Side-chain swaps in a minibinder against a sand fly MD-2-related lipid-recognition protein

The binder covers a stretch of β-strand surface and the neighbouring loops on its target, an MD-2-related lipid-recognition domain-containing protein from sand flies (Phlebotominae). This surface mixes exposed tyrosines and small glycines with acidic and basic side chains. The binder is helical and 86 residues long. All structures and binding effects described here are predicted by computation, not measured in a laboratory.

Target sequence: MFRYILVGLLAAGISADLMDGITPCPNNVPLPLDVYVYGCDSLPCWVHNGDIVYFEMDFRVERFTQTLKPGVSLILGPLQIPFEIPPEDQDACGGLIGIVRCPLYQDDIARYGLGMKVEAPVSGVTVNLEFWLEDDWGQRVVCYRREQRIDQPRAIGEK

Starting binder sequence: LIEEAERFLAEQEAKVAAADELETLEAIERDIDAFVQRMLRVDRELAGSGESPEERHRRQQLIPELKILHLKVIKKIKAAAAAAAQ

In silico complex, binder last:
């Protein structure tokens, strides 16, 4: 009754609340349960180089997870441009919202938040942003993709 | 609201930098969260308004900035709670 029935119920609940425009990564890496991008009216989020993008996501871990490390790539056609995450954000356990702390146990649900200043080597294009968390074994425990519009830096106003 | 949010952010950055006590950090966390919720309500109310693009951008960028500071406070709370548990 316990784990078998709970797995069935959890599967039914997984269908809730993903933001429109969130797509899966290759290799069947689990999607987050939801993703919410702040400071945008809709997806794809329209920003300029120099702006800040902040998002939060709920995700489930499938196994005991001691550490989490974030990864971000910008994908434009055949190009995959790694986005460097600042040292203070490299420990993604520090980005867990509320009182939740690593280690995470099988089937735990956590909420992760991350803010990034957009410093991409491309402008005037829409890229596919890929975000993931890796566990202490180097496996991706959650991953998603979304479109991100990135325009050139805002001009210093003449006002 | 923009000027108020800019002052609030600067004040809270200073408070977060100086604070080490768990109770103080928890109060700062609540204050930042409450301000963010207020800004999200205002953002919804201004949807489709006559606000200039520059005004909307400035107001909307303050939300990510406040959320980043909120995460910093949460990290400090966790560190302070871990130290107190010893």
């Amino acid at each position: 009754m316990f784990r078998y029935i709970l797995v069935g119920l959890l599967a039914a609940g997984i269908s809730a609340d993903l933001m429109d425009g969130i797509t899966p990564c290759p290799n069947n890496v689990p999607l987050p349960l939801d993703v919410y991008v702040y400071g945008c009216d809709s997806l794809p989020c329209w920003v300029h180089n120099g702006d800040i993008v902040y998002f939060e996501m709920d995700f489930r871990v499938e196994r005991f997870t001691q550490t989490l490390k974030p990864g971000v790539s910008l994908i434009l056609g055949p190009l995959q441009i790694p986005f460097e995450i600042p040292p203070e954000d490299q420990d993604a356990c520090g980005g867990l919202i509320g009182i939740v702390r690593c280690p995470l146990y099988q089937d735990d649900i956590a909420r992760y938040g991350l803010g990034m200043k957009v410093e991409a080597p491309v402008s005037g294009v829409t890229v596919n942003l890929e975000f993931w968390l890796e566990d202490d074994w180097g496996q991706r425990v959650v991953c998603y993709r979304r479109e991100q519009r990135i325009d050139q830096p805002r001009a210093i106003g003449e006002k | 609201l923009i000027e108020e949010a800019e002052r609030f952010l600067a004040e809270q950055e200073a408070k977060v930098a100086a604070a080490d006590e768990l109770e103080t950090l928890e109060a700062i966390e609540r204050d930042i969260d409450a301000f963010v919720q207020r800004m999200l309500r205002v953002d919804r109310e201004l949807a489709g308004s006559g606000e200039s693009p520059e005004e909307r951008h400035r107001r909307q960028q303050l939300i990510p900035e406040l959320k980043i500071l909120h995460l910093k406070v949460i990290k400090k709370i966790k560190a302070a709670a871990a130290a107190a548990a010893q």

At the outset, the binder's third helix makes most of the contacts, running from target D51 and R154, across Y38 and Y54, to the region around G94 and R101. Its second helix approaches target Y38 and D41. Each variant carries one swap and is compared with the parent, the most favorable design up to that point.

1. Per the model, K67L probably does not alter affinity for the target. In the parent, K67 of the third helix lies against target Y38 and Y54 and forms a salt bridge with target E56. Leucine keeps only the Y54 contact, while binder D43 now touches and hydrogen-bonds to Y38. Either the salt bridge is worth little or the new contacts offset its loss. The parent is retained.

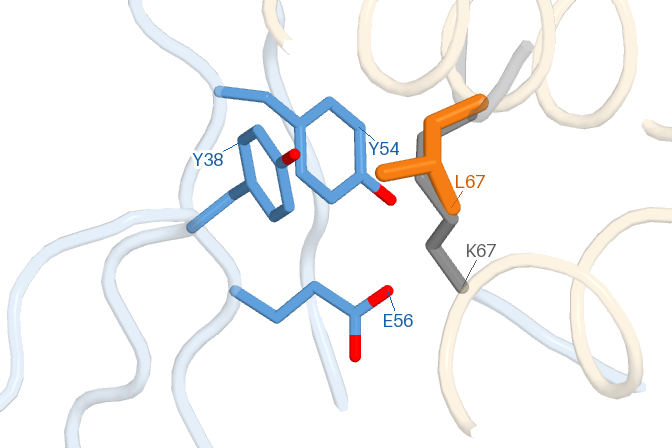
The K67L swap beside target Y38, Y54 and E56, with the old side chain in gray, the new one in orange and target residues in blue. In every panel, a dashed line is a polar contact in that particular model; the text goes by what most predictions agree on, which may be fewer bonds.

2. Relative to the parent, I68R is predicted to bind better. Isoleucine at this third-helix position touches target G115; arginine keeps that contact and also reaches target I52. Elsewhere, binder K78 loses its hydrogen bond to the backbone of target V100. No salt bridge appears, so the gain may come from the added contact or simply from replacing a branched hydrophobic residue with a polar one. I68R is carried forward.

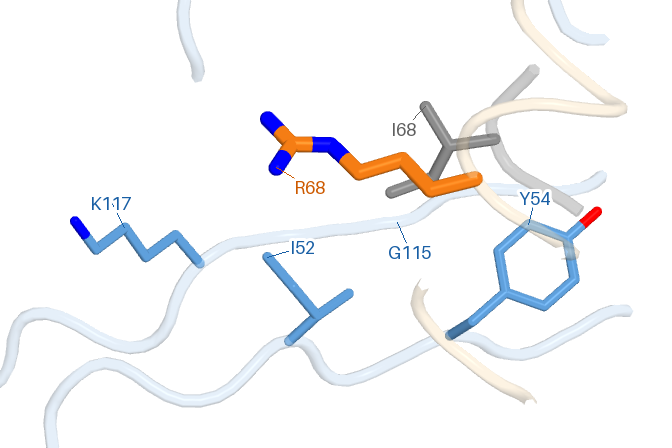
The I68R swap with target I52, Y54, G115 and K117.

3. For E54D, the computed result is essentially unaltered binding. Binder position 54 lies near the start of the third helix, and neither glutamate nor aspartate holds a steady contact with the target. Shortening a side chain that keeps its charge and has no partner plausibly leaves the interface as it is. The swap is not kept.

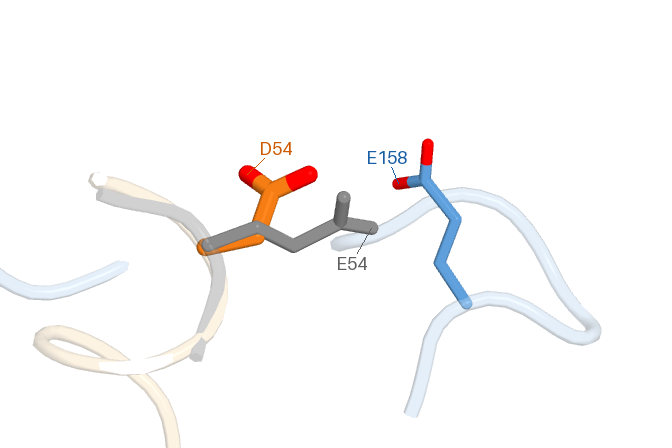
The E54D swap with target E158.

4. K67P renders the binder far less potent at binding the target, according to the prediction. The binder adopts a different pose, in which proline touches target Y36, Y38 and Y54 and its backbone hydrogen-bonds to Y36. The salt bridge to target E56 is gone, but leucine gives that up with no net penalty. The likelier cause is proline itself, which lacks an amide hydrogen and tends to distort the middle of a helix. K67 stays.

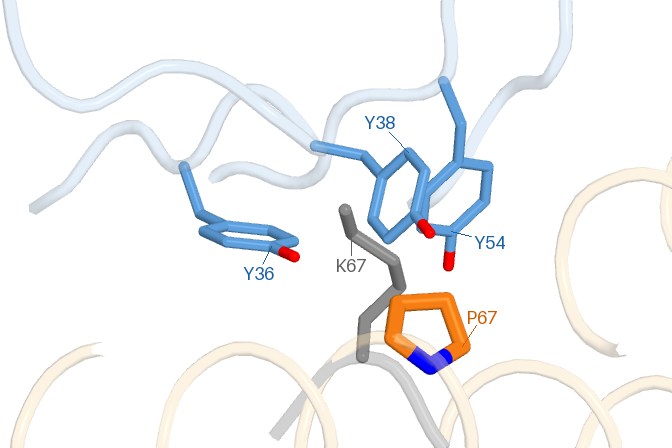
The K67P swap with target Y36, Y38 and Y54, showing the old binder superimposed on the new pose.

5. In the model, H57R sharply lowers affinity for the target. H57, early in the third helix, hydrogen-bonds to target R154, whereas arginine brings a positive charge up against that residue. Binder Q60 also loses its hydrogen bond to target D41, and binder Q61 its contact with target D51. New hydrogen bonds from binder D43, R68 and K78 do not compensate. Charge repulsion and the disturbed neighbours probably account for the drop in this parent, which is retained.

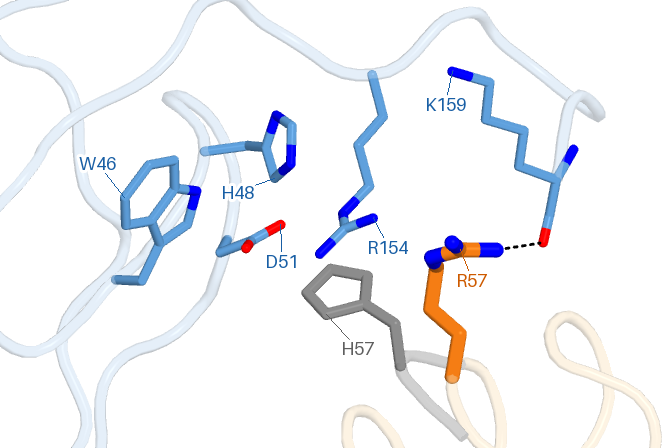
The H57R swap with target W46, H48, D51, R154 and K159.

6. Compared with the parent, Q61L is expected to bind far worse. Q61 sits one helical turn beyond H57 and rests against target D51. Leucine touches both D51 and target R154, placing a nonpolar group beside charged residues to which it cannot hydrogen-bond. The bond from binder Q60 to target D41 is lost, as is the contact of binder P64 with target G39, although binder D43 and K78 gain hydrogen bonds. The swap appears to unseat this part of the helix and is discarded.

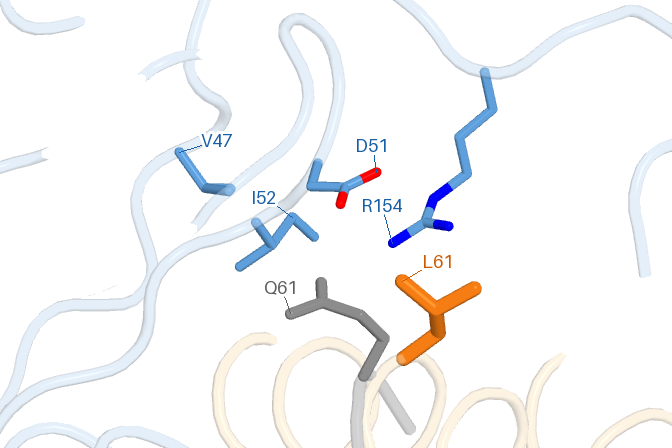
The Q61L swap with target V47, D51, I52 and R154.

7. Computed binding for Q61R is much weaker. Where glutamine simply touches target D51, arginine forms salt bridges with target D51 and E158, but it also presses against the positive R154. As with leucine, binder Q60 lets go of target D41 and binder P64 leaves target G39. Two very different residues thus produce the same losses, suggesting that glutamine allows a seating of the helix that matters more than added salt bridges. Q61 stays.

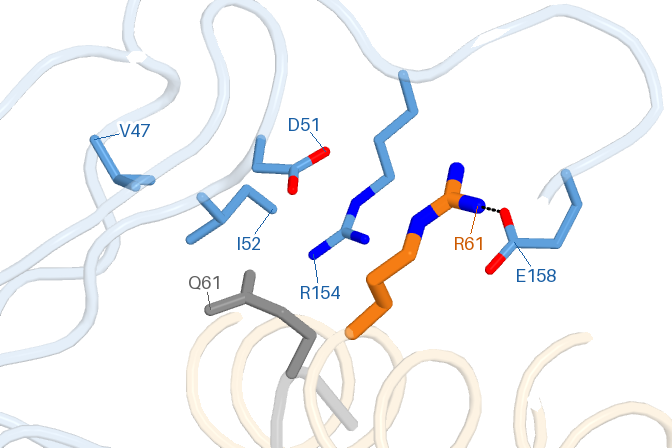
The Q61R swap with target V47, D51, I52, R154 and E158.

8. Q60T is predicted to make the binder far less potent at binding the target. Q60 extends from the third helix to a target loop, lying against G39 and hydrogen-bonding to D41. The shorter, β-branched threonine does neither and only grazes target Y38; binder P64 again loses G39. The D41 bond also disappears in variants 5 to 7, and its direct removal here supports the inference that it is an important anchor. The parent is retained.

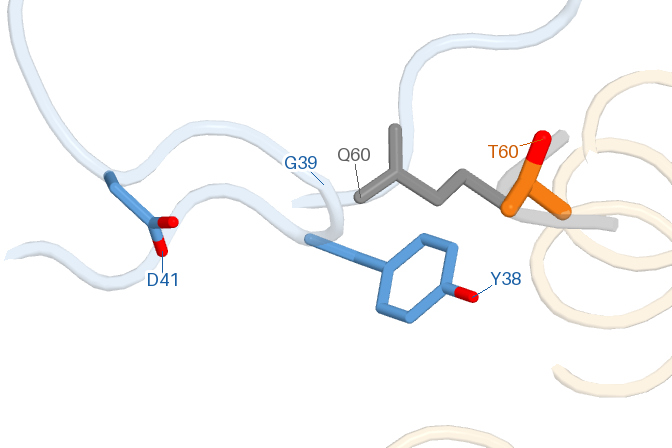
The Q60T swap with target Y38, G39 and D41.

9. Per the model, R68S probably boosts affinity for the target. Arginine lies against target I52 and G115, while serine only brushes these residues and target Y54. Binder E65 also loses its contact with I52. Because the design improves with less contact, arginine's reach is evidently not essential. Both replacements for the original isoleucine are polar, and the small one may fit this spot with the least crowding, though the contacts do not establish this. R68S is carried forward.

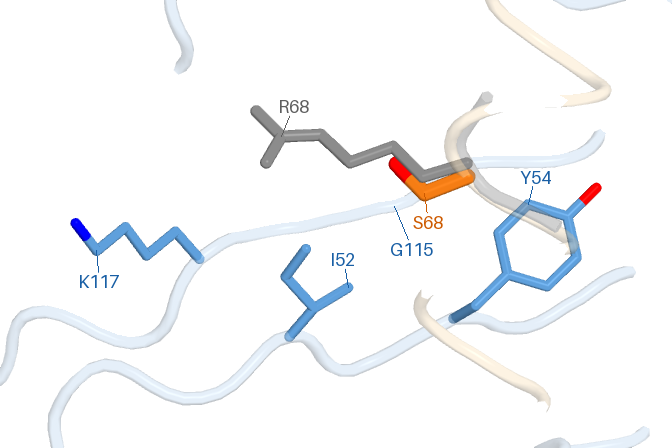
The R68S swap with target I52, Y54, G115 and K117.

10. Relative to the parent, L66G binds better in the prediction. Neither leucine nor glycine at this third-helix position makes steady contact with the target. The visible change is at binder P64, which leaves target Y38 and I52 and settles against target Y54. Glycine usually destabilizes a helix, but here it may permit a small adjustment in how the helix lies; the contacts give no firmer explanation. L66G joins the parent.

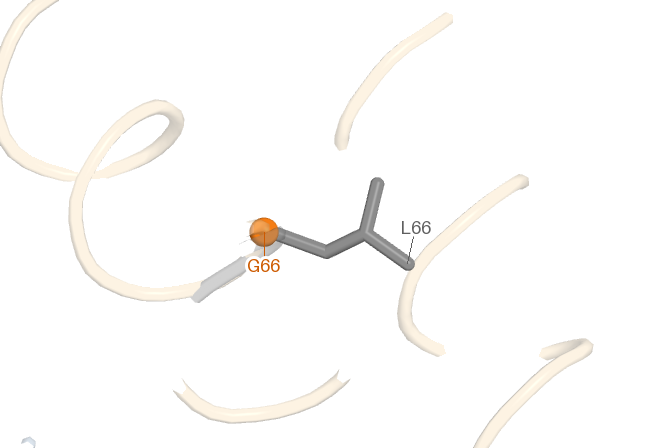
The L66G swap, with no target residue near enough to be drawn.

11. The computation gives weaker binding for L71V. Binder L71, further along the third helix, spans target Y54 and G113. Valine keeps the tyrosine contact but no longer reaches G113. A glycine leaves the target's backbone exposed for a nonpolar side chain to cover, and the shorter valine probably leaves that space unfilled. L71 stays.

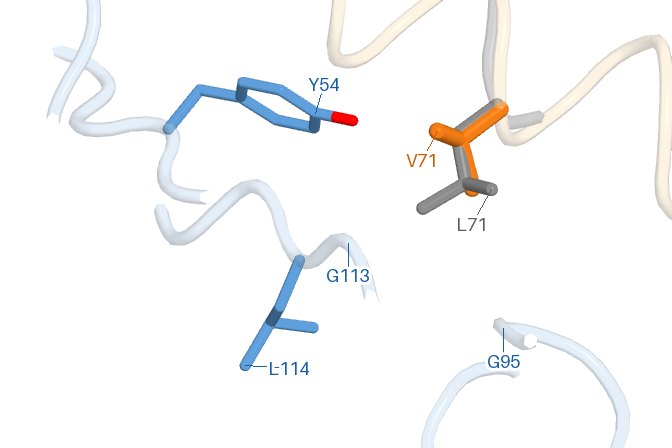
The L71V swap with target Y54, G95, G113 and L114.

12. E3Y leaves the binder's predicted potency at binding the target about the same. E3 is in the first helix, outside the main interface, and makes only glancing contact with target K159. Tyrosine has no steady partner at all. The glutamate therefore seems to contribute little despite its complementary charge, and the swap is not adopted.

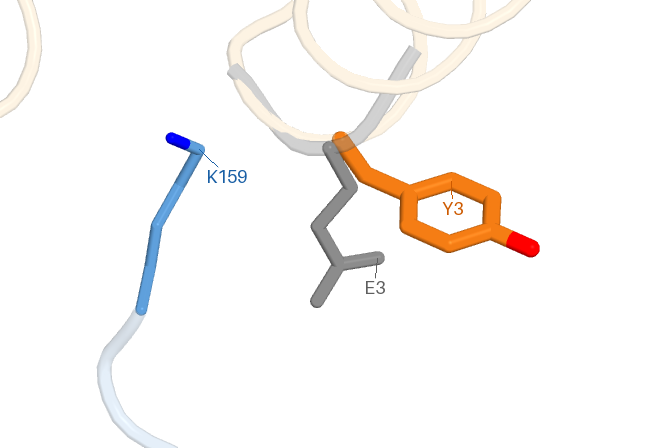
The E3Y swap with target K159.

13. According to the model, R58Y probably lowers affinity for the target. R58 of the third helix lies against target K159, while tyrosine makes no steady contact. The neighbours also rearrange: binder H57 moves from target W46 to K159, binder Q61 gains a hydrogen bond to target R154, and binder R56 loses its salt bridge to target D41. The decline may owe more to the lost W46 and D41 interactions than to position 58 itself. The parent is retained.

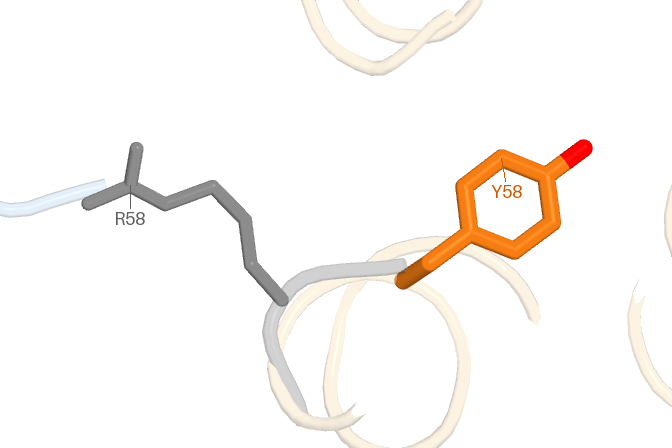
The R58Y swap, with the old binder superimposed on the new pose and no target residue near enough to be drawn.

14. Against the parent, P64Q is expected to bind far worse. P64 sits in the middle of the interface, with its ring against target G39 and Y54. Glutamine instead touches target Y38 and V53 and hydrogen-bonds to the backbone of Y54, and binder H57 gains a contact with target V47. These additions apparently cannot replace the close fit of a compact ring, or the local helix shape that proline imposes. Unlike a proline at position 67, this one seems to suit its site, and it stays.

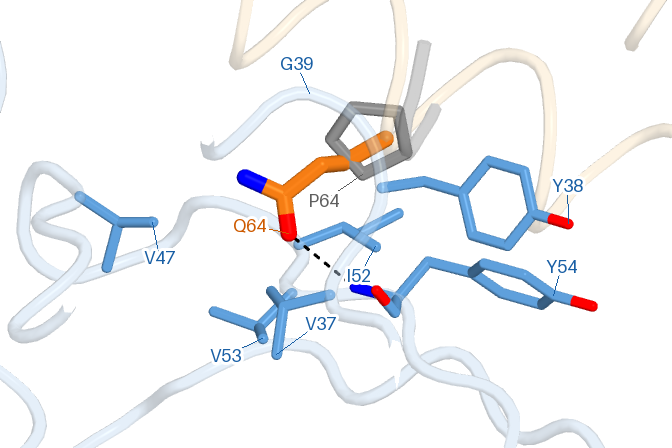
The P64Q swap with target V37, Y38, G39, V47, I52, V53 and Y54.

15. For H57R, now made in a parent carrying S68 and G66, computed binding is about unchanged. Here H57 lies against target W46 and hydrogen-bonds to its backbone, rather than engaging target R154. Arginine keeps the W46 contact but loses the bond, and binder P64 regains target I52. The charge clash of variant 5 is absent and the bond from binder Q60 to target D41 survives, which may explain why the same swap is now tolerated. It is not kept.

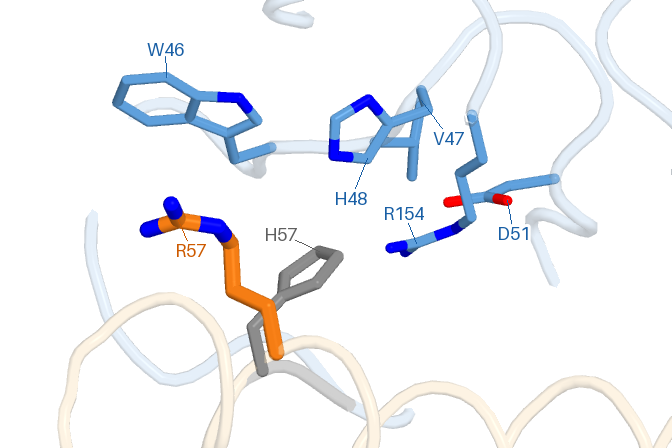
The H57R swap with target W46, V47, H48, D51 and R154.

16. As modelled, K78E makes the binder neither more nor less potent at binding the target. K78, late in the third helix, hydrogen-bonds to the backbone of target L96 but lies close to the positive target R101. Glutamate forms a salt bridge with R101 and gives up the backbone bond. The two effects plausibly cancel, and the parent is retained.

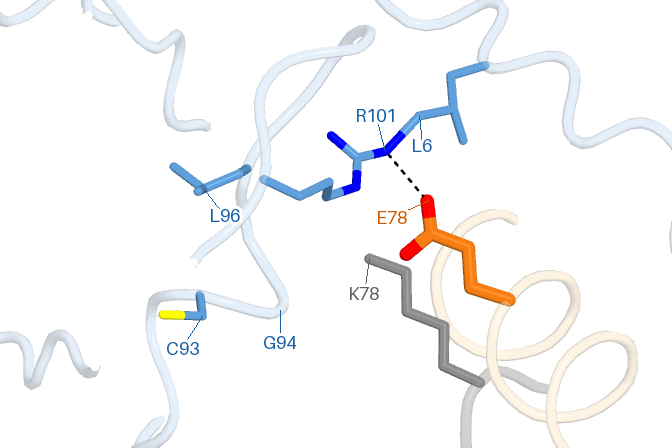
The K78E swap with target L6, C93, G94, L96 and R101.

The best design overall is variant 10, which differs from the starting binder by L66G and I68S, the latter reached by way of arginine. It is predicted to bind far better than the starting design, and its interface is modelled with confidence.

Final binder sequence: LIEEAERFLAEQEAKVAAADELETLEAIERDIDAFVQRMLRVDRELAGSGESPEERHRRQQLIPEGKSLHLKVIKKIKAAAAAAAQ

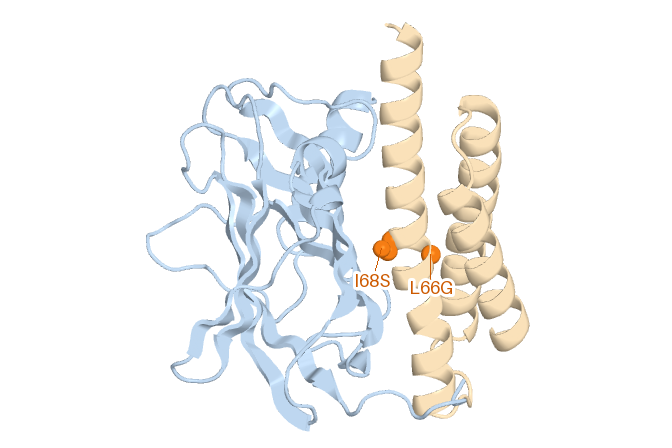
The final complex, with the target in pale blue, the binder in pale orange and the side chains that differ from the start as orange spheres.

The predictions favor a binder whose third helix sits closely across target G39, D41 and Y54. Binder position 60 calls for glutamine, long enough to hydrogen-bond to D41, and position 61 for a neutral, polar glutamine beside target D51. Position 64 favors a compact proline against G39 and Y54, and position 71 a leucine that reaches from Y54 to target G113. Serine is preferred at 68 and glycine at 66, although the contacts do not fully explain either. Binder R58 is worth keeping, while R56 and K75 form salt bridges with target D41 and D89 that are not tested directly.

There is more latitude at binder position 67, which accepts lysine or leucine, at 78, which accepts either charge, and at the peripheral positions 3 and 54. The predictions argue against proline at 67, shorter side chains at 60 or 71, leucine or arginine at 61, glutamine at 64, and any arginine that ends up against target R154. On this surface, preserving the seating of the helix appears to count for more than adding salt bridges.